# A nanobody against the strands of a Haladaptatus FxLYD protein

A lone tryptophan marked the binding site on the target, an FxLYD domain-containing protein from Haladaptatus. It lay among strands that mixed acidic, basic and hydrophobic side chains. All structures and binding effects described here were computed, and however reasonable they seem, none was measured.

Target sequence: MNETAGDPRTANEMVAAEALAQQDANESASPLSSLELGNHQFVVKKGYKGPTVQGTASNTGNGLLTFAEVRVRVYDDTGAQIGRYLDTTGDLTAGATWRFEVILLASAKEIAKYDIALVGIPD

Starting nanobody sequence: EVQLVESGGGVVQPGGSLRLSCAASGSSIRFAPMAWYRQAPGKQRELVALISGSGEANSADSVKGRFTISRVNAKDTVYLQMNSLRPEDTALYYCYMQRYVGGRYEEYWGQGTLVTVSS

This is the structural model for those sequences.
Amino acid sequence: MNETAGDPRTANEMVAAEALAQQDANESASPLSSLELGNHQFVVKKGYKGPTVQGTASNTGNGLLTFAEVRVRVYDDTGAQIGRYLDTTGDLTAGATWRFEVILLASAKEIAKYDIALVGIPD
Amino acid sequence: EVQLVESGGGVVQPGGSLRLSCAASGSSIRFAPMAWYRQAPGKQRELVALISGSGEANSADSVKGRFTISRVNAKDTVYLQMNSLRPEDTALYYCYMQRYVGGRYEEYWGQGTLVTVSS
């Protein structure tokens, strides 16, 4: 059975990503095999900007994505979800790489881990 | 040229409400994450609320349940509804937009609107 392309995480992380996408009942965006997650990391920026998750997402397909969205859940050291945050872009053209920066409101000291998912809307 | 112009600030008693507006010109806000920051005298600017291009809103713990960010893309406008205002909310409130265009992030700030909460 093939894993969903565009989400390089393990099966356990894919289950979390599917649950996150399903909890948002009024969303029209979905995981796409042509939308691939690259490197990503937790970065605390200096000053007022604070914690972020930065990374790349690539449209490896042949068509335009009219919408793309990075979804991040953050968790404390007990495993409790303490936040959910998004970055979004429009008109991600075929072959383009989006350098996303998800701004987080949770305290950097309270964030023990995160999960991440990509969704999009094809043209 | 992209401009963000805030309005709606003023003087209000504790427990009162205000609605701030941020009108964008020179660019659509569609798909752009937007936020409200505030800066009280002598303090560092802090993020109070943010909203994704898809409309998902989050508020800082210090204002959660009291402040709500929203957007109306057709008007290129973002709002901050502030309820149950406290003296600690007194600050200059700034609208912020980040936009990914041409392989680069661009950041835009308004000039700010003053909110004073005093009896």
């Amino acid at each position: 059975m093939n894993e969903t392309a565009g989400d390089p995480r393990t099966a356990n992380e894919m289950v979390a990503a599917e649950a996150l996408a399903q909890q948002d009942a009024n969303e029209s965006a979905s995981p796409l095999s042509s939308l691939e997650l690259g490197n990503h990391q937790f970065v605390v920026k200096k000053g007022y900007k604070g914690p972020t998750v930065q990374g790349t997402a690539s449209n490896t397909g042949n068509g335009l994505l009219t919408f793309a969205e990075v979804r991040v859940r953050v968790y404390d050291d007990t495993g409790a979800q303490i936040g959910r945050y998004l970055d979004t872009t429009g008109d991600l053209t075929a072959g383009a790489t989006w350098r996303f920066e998800v701004i987080l409101l949770a305290s950097a000291k309270e964030i023990a881990k995160y999960d991440i998912a990509l969704v999009g809307i094809p043209d | 040229e992209v401009q963000l112009v805030e309005s709606g600030g003023g003087v209000v008693q504790p427990g009162g409400s205000l609605r701030l507006s941020c009108a964008a010109s020179g660019s659509s806000i569609r798909f752009a994450p937007m936020a409200w920051y505030r800066q009280a005298p002598g303090k560092q600017r802090e993020l109070v609320a943010l909203i994704s291009g898809s409309g998902e809103a989050n508020s800082a713990d210090s204002v959660k349940g009291r402040f709500t960010i929203s957007r109306v893309n057709a008007k290129d406008t973002v709002y901050l509804q502030m309820n149950s205002l406290r003296p600690e909310d007194t600050a200059l409130y700034y609208c912020y937009m980040q936009r990914y265009v041409g392989g680069r992030y661009e950041e835009y700030w308004g000039q700010g609107t003053l909110v004073t909460v005093s009896s």

Residues were numbered sequentially along each chain, without an antibody numbering scheme. The nanobody's CDR1 loop lay against target Phe67 and Asp87, CDR2 against Arg84 to Leu86, and CDR3 against Trp98 and its neighbours. Each variant was compared with the parent, meaning the best design up to that point.

## CDR2 and CDR3 across the strands

The first variant had proline in place of both Ser52 and Ser54 in CDR2. Ser52 had rested on target Leu86, and Ser54 had hydrogen-bonded to target Glu69. Predicted affinity fell sharply, and no reliable binding arrangement emerged. The prolines removed hydroxyl groups and backbone hydrogen-bond donors, and may also have distorted the loop.

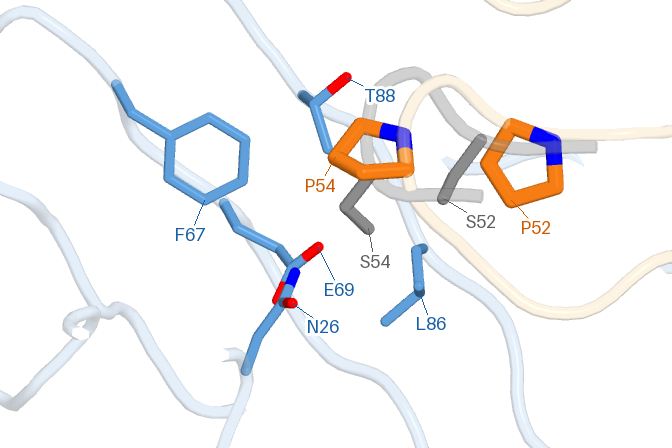
Proline in place of Ser52 and Ser54 near target Glu69 and Leu86, with old side chains gray, new ones orange and target residues blue. Throughout, dashed lines are the polar contacts of just the one model drawn; the text follows the consensus of the predictions, so the two can differ.

Serine in place of Leu50 was paired with arginine in place of Tyr100. The CDR2 leucine had covered target Ile103 and Leu105, while the CDR3 tyrosine had lain against target Trp98 and Arg99 and bonded to the Thr97 backbone. Predicted binding was greatly reduced, and the nanobody could not be placed with confidence. Lost hydrophobic contact or a positive charge beside target Arg99 could have been responsible.

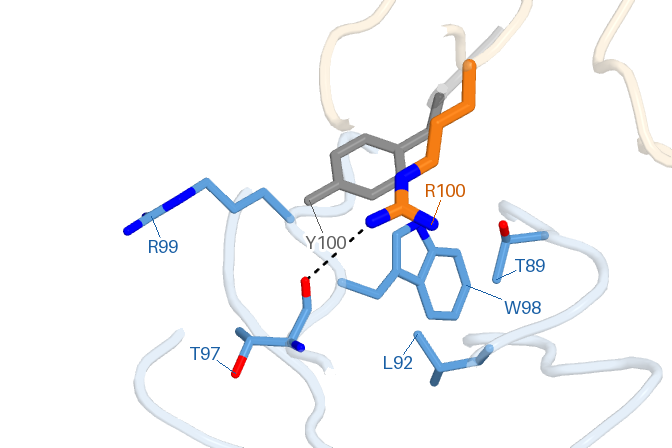
Arginine in place of Tyr100, near target Thr97, Trp98 and Arg99.

Another variant carried arginine in place of both Tyr96 and Gln98 in CDR3. Tyr96 had grazed target Lys49 and Ile103, and Gln98 had bonded to the backbone of target Glu101. Predicted affinity rose, and this variant became the parent. Arg98 formed a salt bridge with target Glu101 and leaned on Ile103, whereas Arg96 made little contact. The new charge pair was a plausible source of the gain, although binder Glu107 lost its salt bridge to target Lys49.

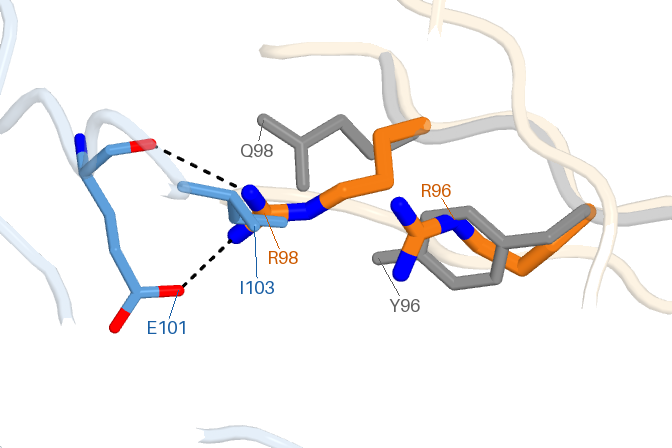
Arginine in place of Tyr96 and Gln98 near target Glu101 and Ile103, with the old binder laid onto the new pose.

## Around target Leu86 and Ile103

Proline in place of Ser52 returned, now with serine in place of Gly53. Ser52 had touched target Leu86, and the glycine backbone had bonded to target Thr88. The predicted effect was strongly negative, with no dependable model of the complex. Both substitutions restricted the backbone, perhaps excluding a shape that the turn needed.

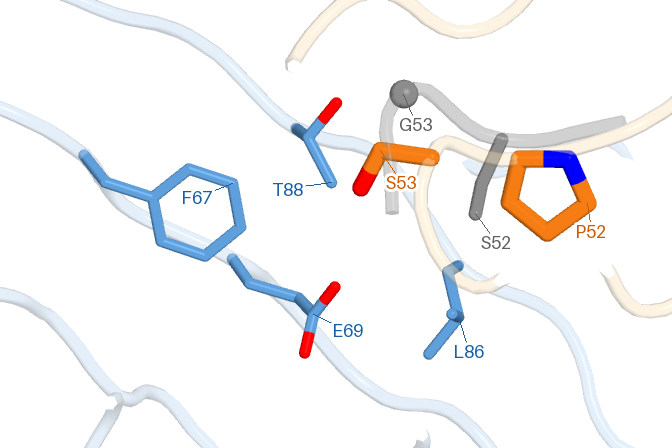
Proline in place of Ser52 and serine in place of Gly53, near target Leu86 and Thr88.

Next came phenylalanine in place of Leu50 and glutamate in place of Ser52. The leucine had met target Ile103 and Leu105, and the serine target Leu86. This variant was predicted to bind far more weakly. Its position on the target was uncertain, but crowding or a charge against a hydrophobic surface offered possible explanations.

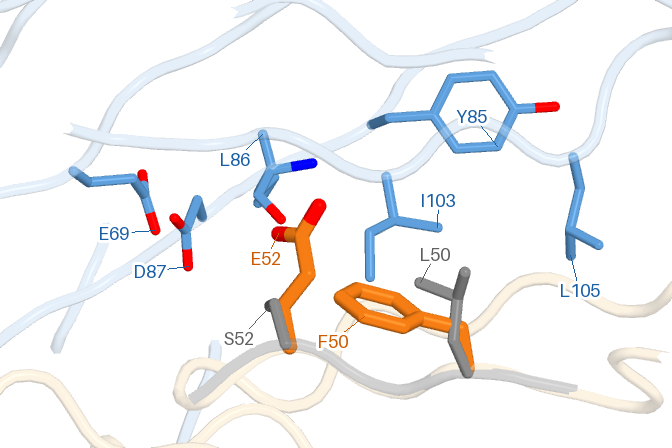
Phenylalanine in place of Leu50 and glutamate in place of Ser52, laid onto the parent's pose near target Leu86, Ile103 and Leu105.

Phenylalanine in place of Ser52, beside target Leu86, was combined with aspartate in place of Gly55, which had only brushed target Gln22. Predicted affinity was much lower. The ring reached target Tyr85 and Leu86, while the aspartate found no lasting partner. The nanobody shifted, and its Gly53 lost the backbone bond to target Thr88, suggesting that the ring was accommodated at the expense of other contacts.

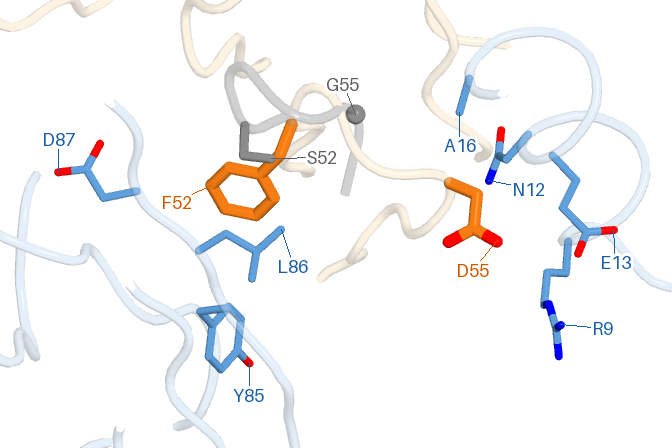
Phenylalanine in place of Ser52 and aspartate in place of Gly55, with target Tyr85, Leu86 and Asp87.

A further variant had tyrosine in place of both Leu50 and Gly103. Leu50 had sat on target Ile103 and Leu105, and the CDR3 glycine had skimmed target Arg99. Predicted affinity fell steeply. Tyr50 bonded to the backbone of target Leu86 and kept Ile103 but lost Leu105, while binder Tyr103 met target Ala96. The nanobody again moved, possibly because the ring at position 50 fitted poorly.

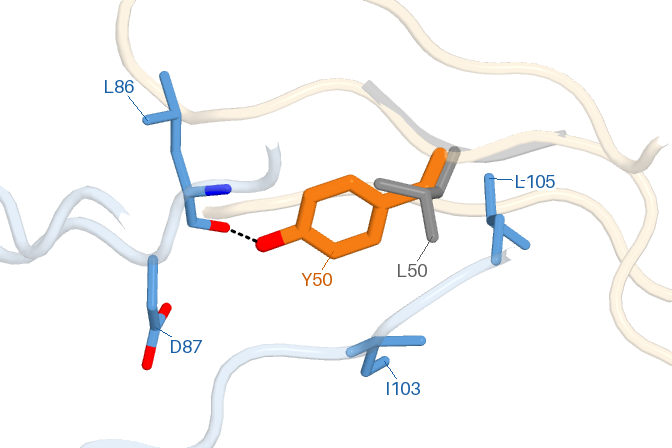
Tyrosine in place of Leu50, near target Leu86, Ile103 and Leu105.

## Facing target Asp87 and Glu101

Valine in place of Leu50 shortened the side chain over target Ile103 and Leu105, and tyrosine in place of Arg98 changed the salt-bridge partner of target Glu101. Predicted binding was markedly reduced. In a shifted complex, valine reached only target Leu105, and the tyrosine touched target Ile103 and bonded to the Glu101 backbone. Thinner hydrophobic cover and the missing charge pair may both have contributed.

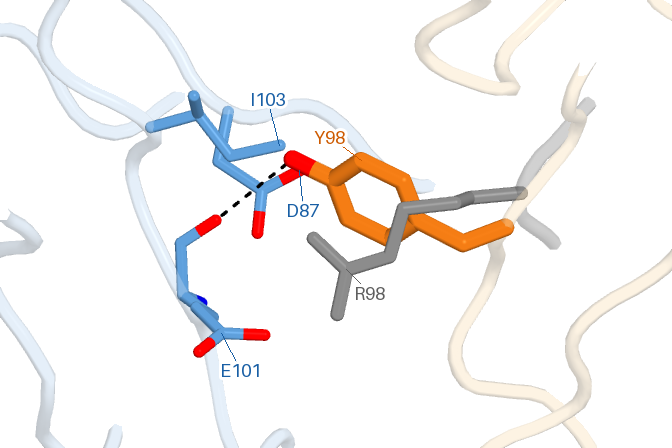
Tyrosine in place of Arg98, near target Asp87, Glu101 and Ile103.

Lysine in place of Arg98 was then tried with glutamate in place of Arg104, also in CDR3. Arg98 had engaged target Glu101 and Ile103, whereas Arg104 had lacked a stable contact. Predicted binding was improved, and both substitutions were carried forward. Lys98 formed a salt bridge with target Asp87 and bonded to the Glu101 backbone, and Glu104 paired with target Arg99. Binder Tyr100 traded backbone bonds for contacts with target Asp87 and Thr89. Better charge matching probably helped, though the share of each substitution was unknown.

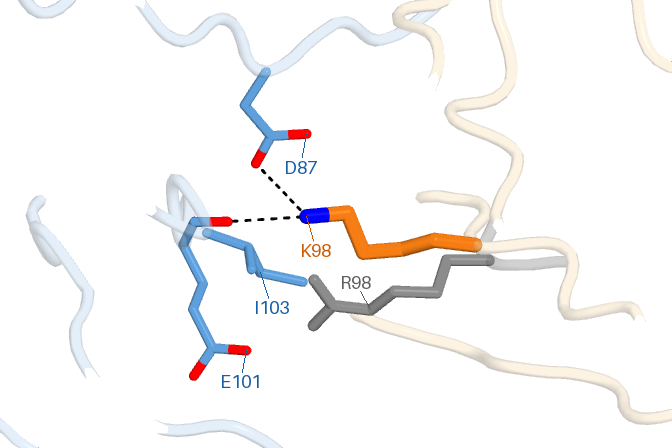
Lysine in place of Arg98, near target Asp87, Glu101 and Ile103.

The following variant had histidine in place of Lys98 and tryptophan in place of Tyr100. Both old residues had engaged target Asp87 and the Glu101 backbone, and the tyrosine had also nestled against target Thr89, Trp98 and Phe100. Predicted affinity was lower. Histidine, usually uncharged, made only a hydrogen bond to target Asp87. The tryptophan lay on target Trp98 and Arg99 and bonded to the Thr97 backbone, while binder Glu104 lost its salt bridge. Weaker electrostatic pairing was a likely cause.

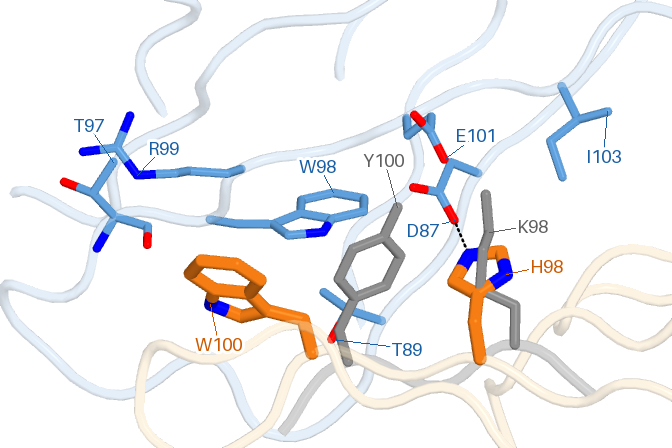
Histidine in place of Lys98 and tryptophan in place of Tyr100, near target Asp87, Trp98, Arg99 and Glu101.

Threonine in place of Pro33, in CDR1, accompanied tyrosine in place of Arg96, a return to the starting residue. In the parent, Pro33 had made only glancing contact with target Asp87 and Thr88, as had Arg96 with target Ile103. The variant was predicted to bind more tightly and became the parent. Thr33 hydrogen-bonded to target Asp87, while Tyr96 remained peripheral. The nanobody resettled, bringing Phe31 onto target Thr89 and Leu50 onto target Tyr85, and Lys98 moved its salt bridge to target Glu101. Giving each acid its own partner may have outweighed the loss of backbone bonds from binder Gly53.

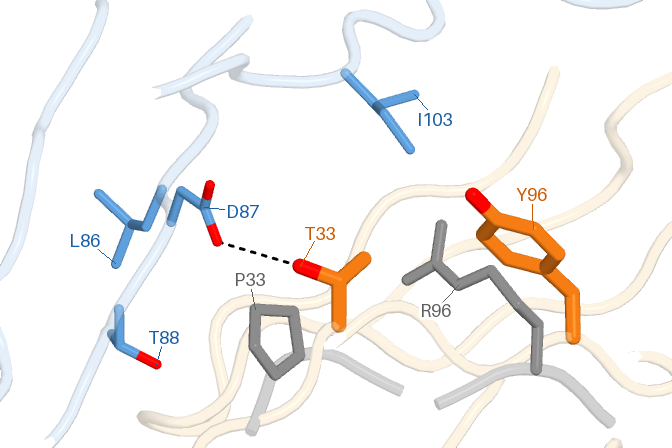
Threonine in place of Pro33 and tyrosine in place of Arg96, near target Asp87, Thr88 and Ile103.

## Beside target Tyr85, Phe67 and Trp98

Tyrosine in place of Ser52 and glutamine in place of Gly53 enlarged residues that had touched target Leu86 and, faintly, Thr88. Predicted affinity fell a long way. Tyr52 met target Tyr85 and Leu86 and bonded to the latter's backbone, and Gln53 lay on target Phe67. However, the nanobody shifted, and its Phe31 lost contact with target Phe67 and Thr89 and its bond to Thr88. The bulkier CDR2 appeared to have displaced CDR1.

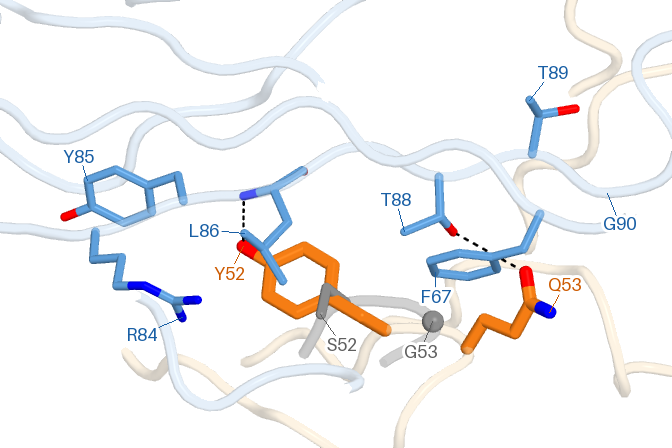
Tyrosine in place of Ser52 and glutamine in place of Gly53, near target Phe67, Tyr85 and Leu86.

Phenylalanine in place of Leu50 was next combined with tyrosine in place of Asn58. Leu50 had rested on target Tyr85 and Ile103, and Asn58 had touched that tyrosine and bonded to the backbone of target Arg84. The predicted effect was large and negative. Yet Phe50 added target Leu105, and Tyr58 kept the asparagine's partners while bonding to the backbone of target Leu86. Binder Glu56 no longer lay against target Arg84, but the contacts did not readily explain so large a decline.

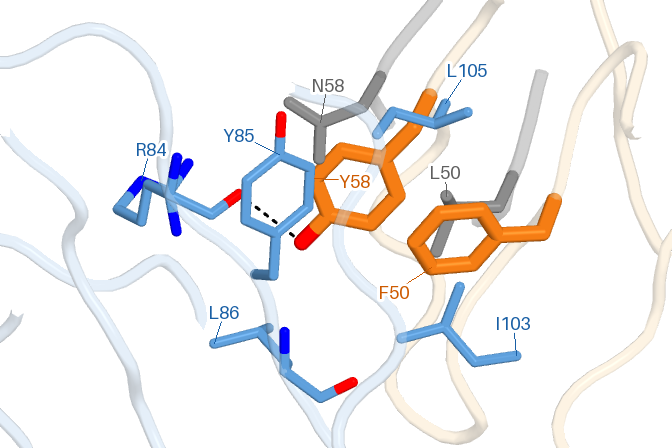
Phenylalanine in place of Leu50 and tyrosine in place of Asn58, near target Arg84, Tyr85 and Ile103.

Asparagine in place of Ser54 came with glutamine in place of Tyr100. The serine had bonded to target Glu69, and the tyrosine had covered target Thr89 and Trp98 while bonding to the Thr97 and Arg99 backbones. Predicted affinity was far lower. Asn54 kept the bond to target Glu69. Gln100 still touched target Thr89 and bonded to Trp98, but the tyrosine's backbone bonds were gone, as was the link from binder Thr33 to target Asp87. A flexible amide may have been a poor replacement for the ring.

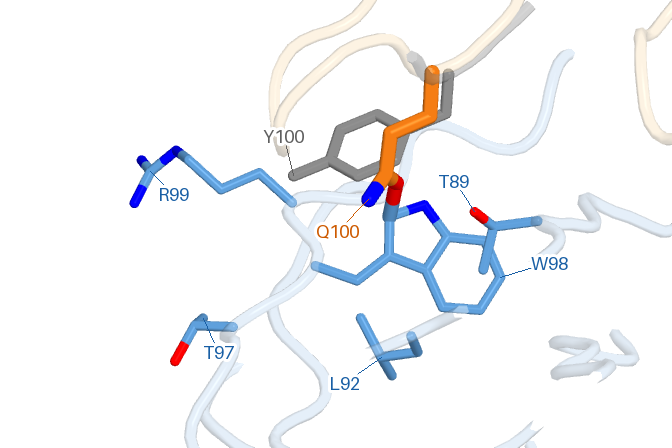
Glutamine in place of Tyr100, near target Thr89, Thr97, Trp98 and Arg99.

Another variant had glutamine in place of Phe31 and tryptophan in place of Ser54. Phe31 had spanned target Phe67, Thr89 and Gly90, and Ser54 had bonded to target Glu69. Predicted binding was severely reduced. Gln31 kept a backbone bond to target Thr88 and bonded to the Gly90 backbone, but did not reproduce the ring's packing. Trp54 met target Ala25, Asn26 and Phe67 instead of Glu69. The exchange of polar and aromatic character probably mismatched one or both positions.

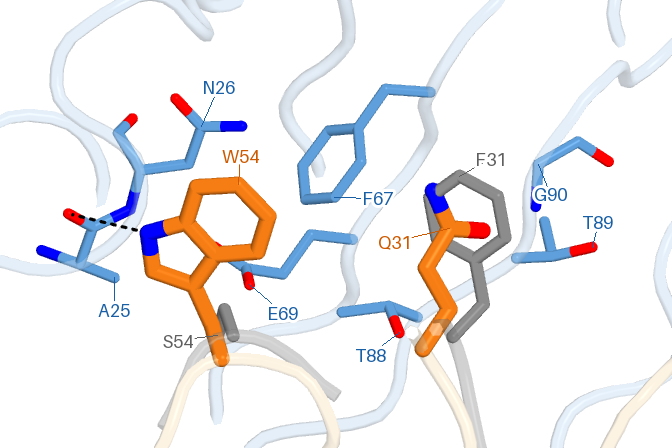
Glutamine in place of Phe31 and tryptophan in place of Ser54, near target Phe67, Glu69 and Gly90.

Glycine in place of Ser54 and phenylalanine in place of Tyr100 each removed a hydroxyl group. The serine had bonded to target Glu69, and the tyrosine to the target backbone at Thr97 and Arg99. Predicted affinity fell. Gly54 scarcely reached the target, and the new phenylalanine lay on target Trp98 and Arg99 without hydrogen bonds, suggesting that at least one of the hydroxyls had been useful.

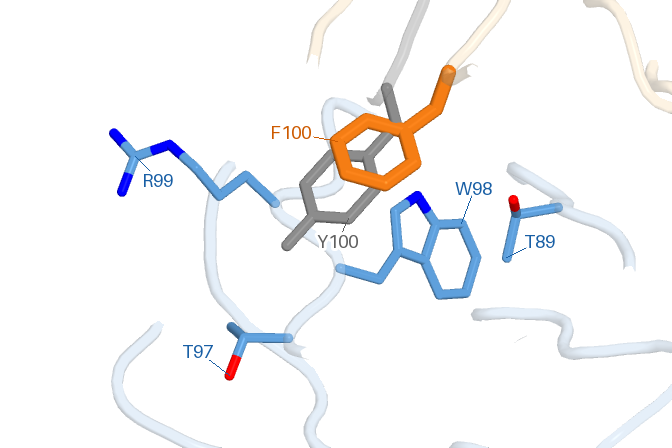
Phenylalanine in place of Tyr100, near target Thr97, Trp98 and Arg99.

## The whole interface

The best design had threonine in place of Pro33, lysine in place of Gln98 and glutamate in place of Arg104. Its predicted affinity was far higher than that of the starting nanobody, and its interface was modelled with confidence.

Final nanobody sequence: EVQLVESGGGVVQPGGSLRLSCAASGSSIRFATMAWYRQAPGKQRELVALISGSGEANSADSVKGRFTISRVNAKDTVYLQMNSLRPEDTALYYCYMKRYVGGEYEEYWGQGTLVTVSS

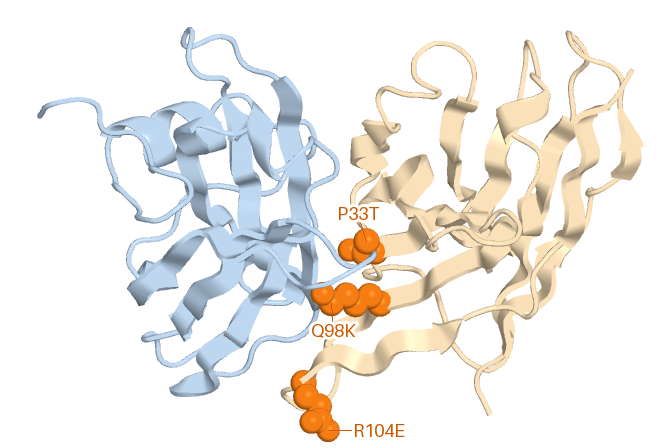
The whole final complex, with the target pale blue, the binder pale orange and side chains that differ from the start as orange spheres.

Because substitutions came in pairs, preferences at single positions remained inferences. The predictions favored a binder that answered target Asp87 and Glu101 with a small hydrogen-bond donor at position 33 and a positive side chain at 98. Glutamate at binder position 104 suited target Arg99, although that salt bridge did not persist in the final model. They also favored keeping Phe31 over target Phe67, Leu50 against target Tyr85 and Ile103, and Tyr100 beside target Trp98, where it offered both a ring and hydrogen bonds. Binder Tyr105, the salt bridge from binder Glu56 to target Arg84, and the framework contacts with target Tyr48 and Leu105 also carried the interface, but were never varied.

In the CDR2 turn, the predictions favored small residues: Ser52, Gly53 and a Ser54 able to bond to target Glu69. They disfavored proline or bulky side chains in that turn, smaller or aromatic replacements for Leu50, and loss of the positive charge at binder position 98. Larger side chains often gained local contacts while the fit elsewhere suffered and predicted affinity fell.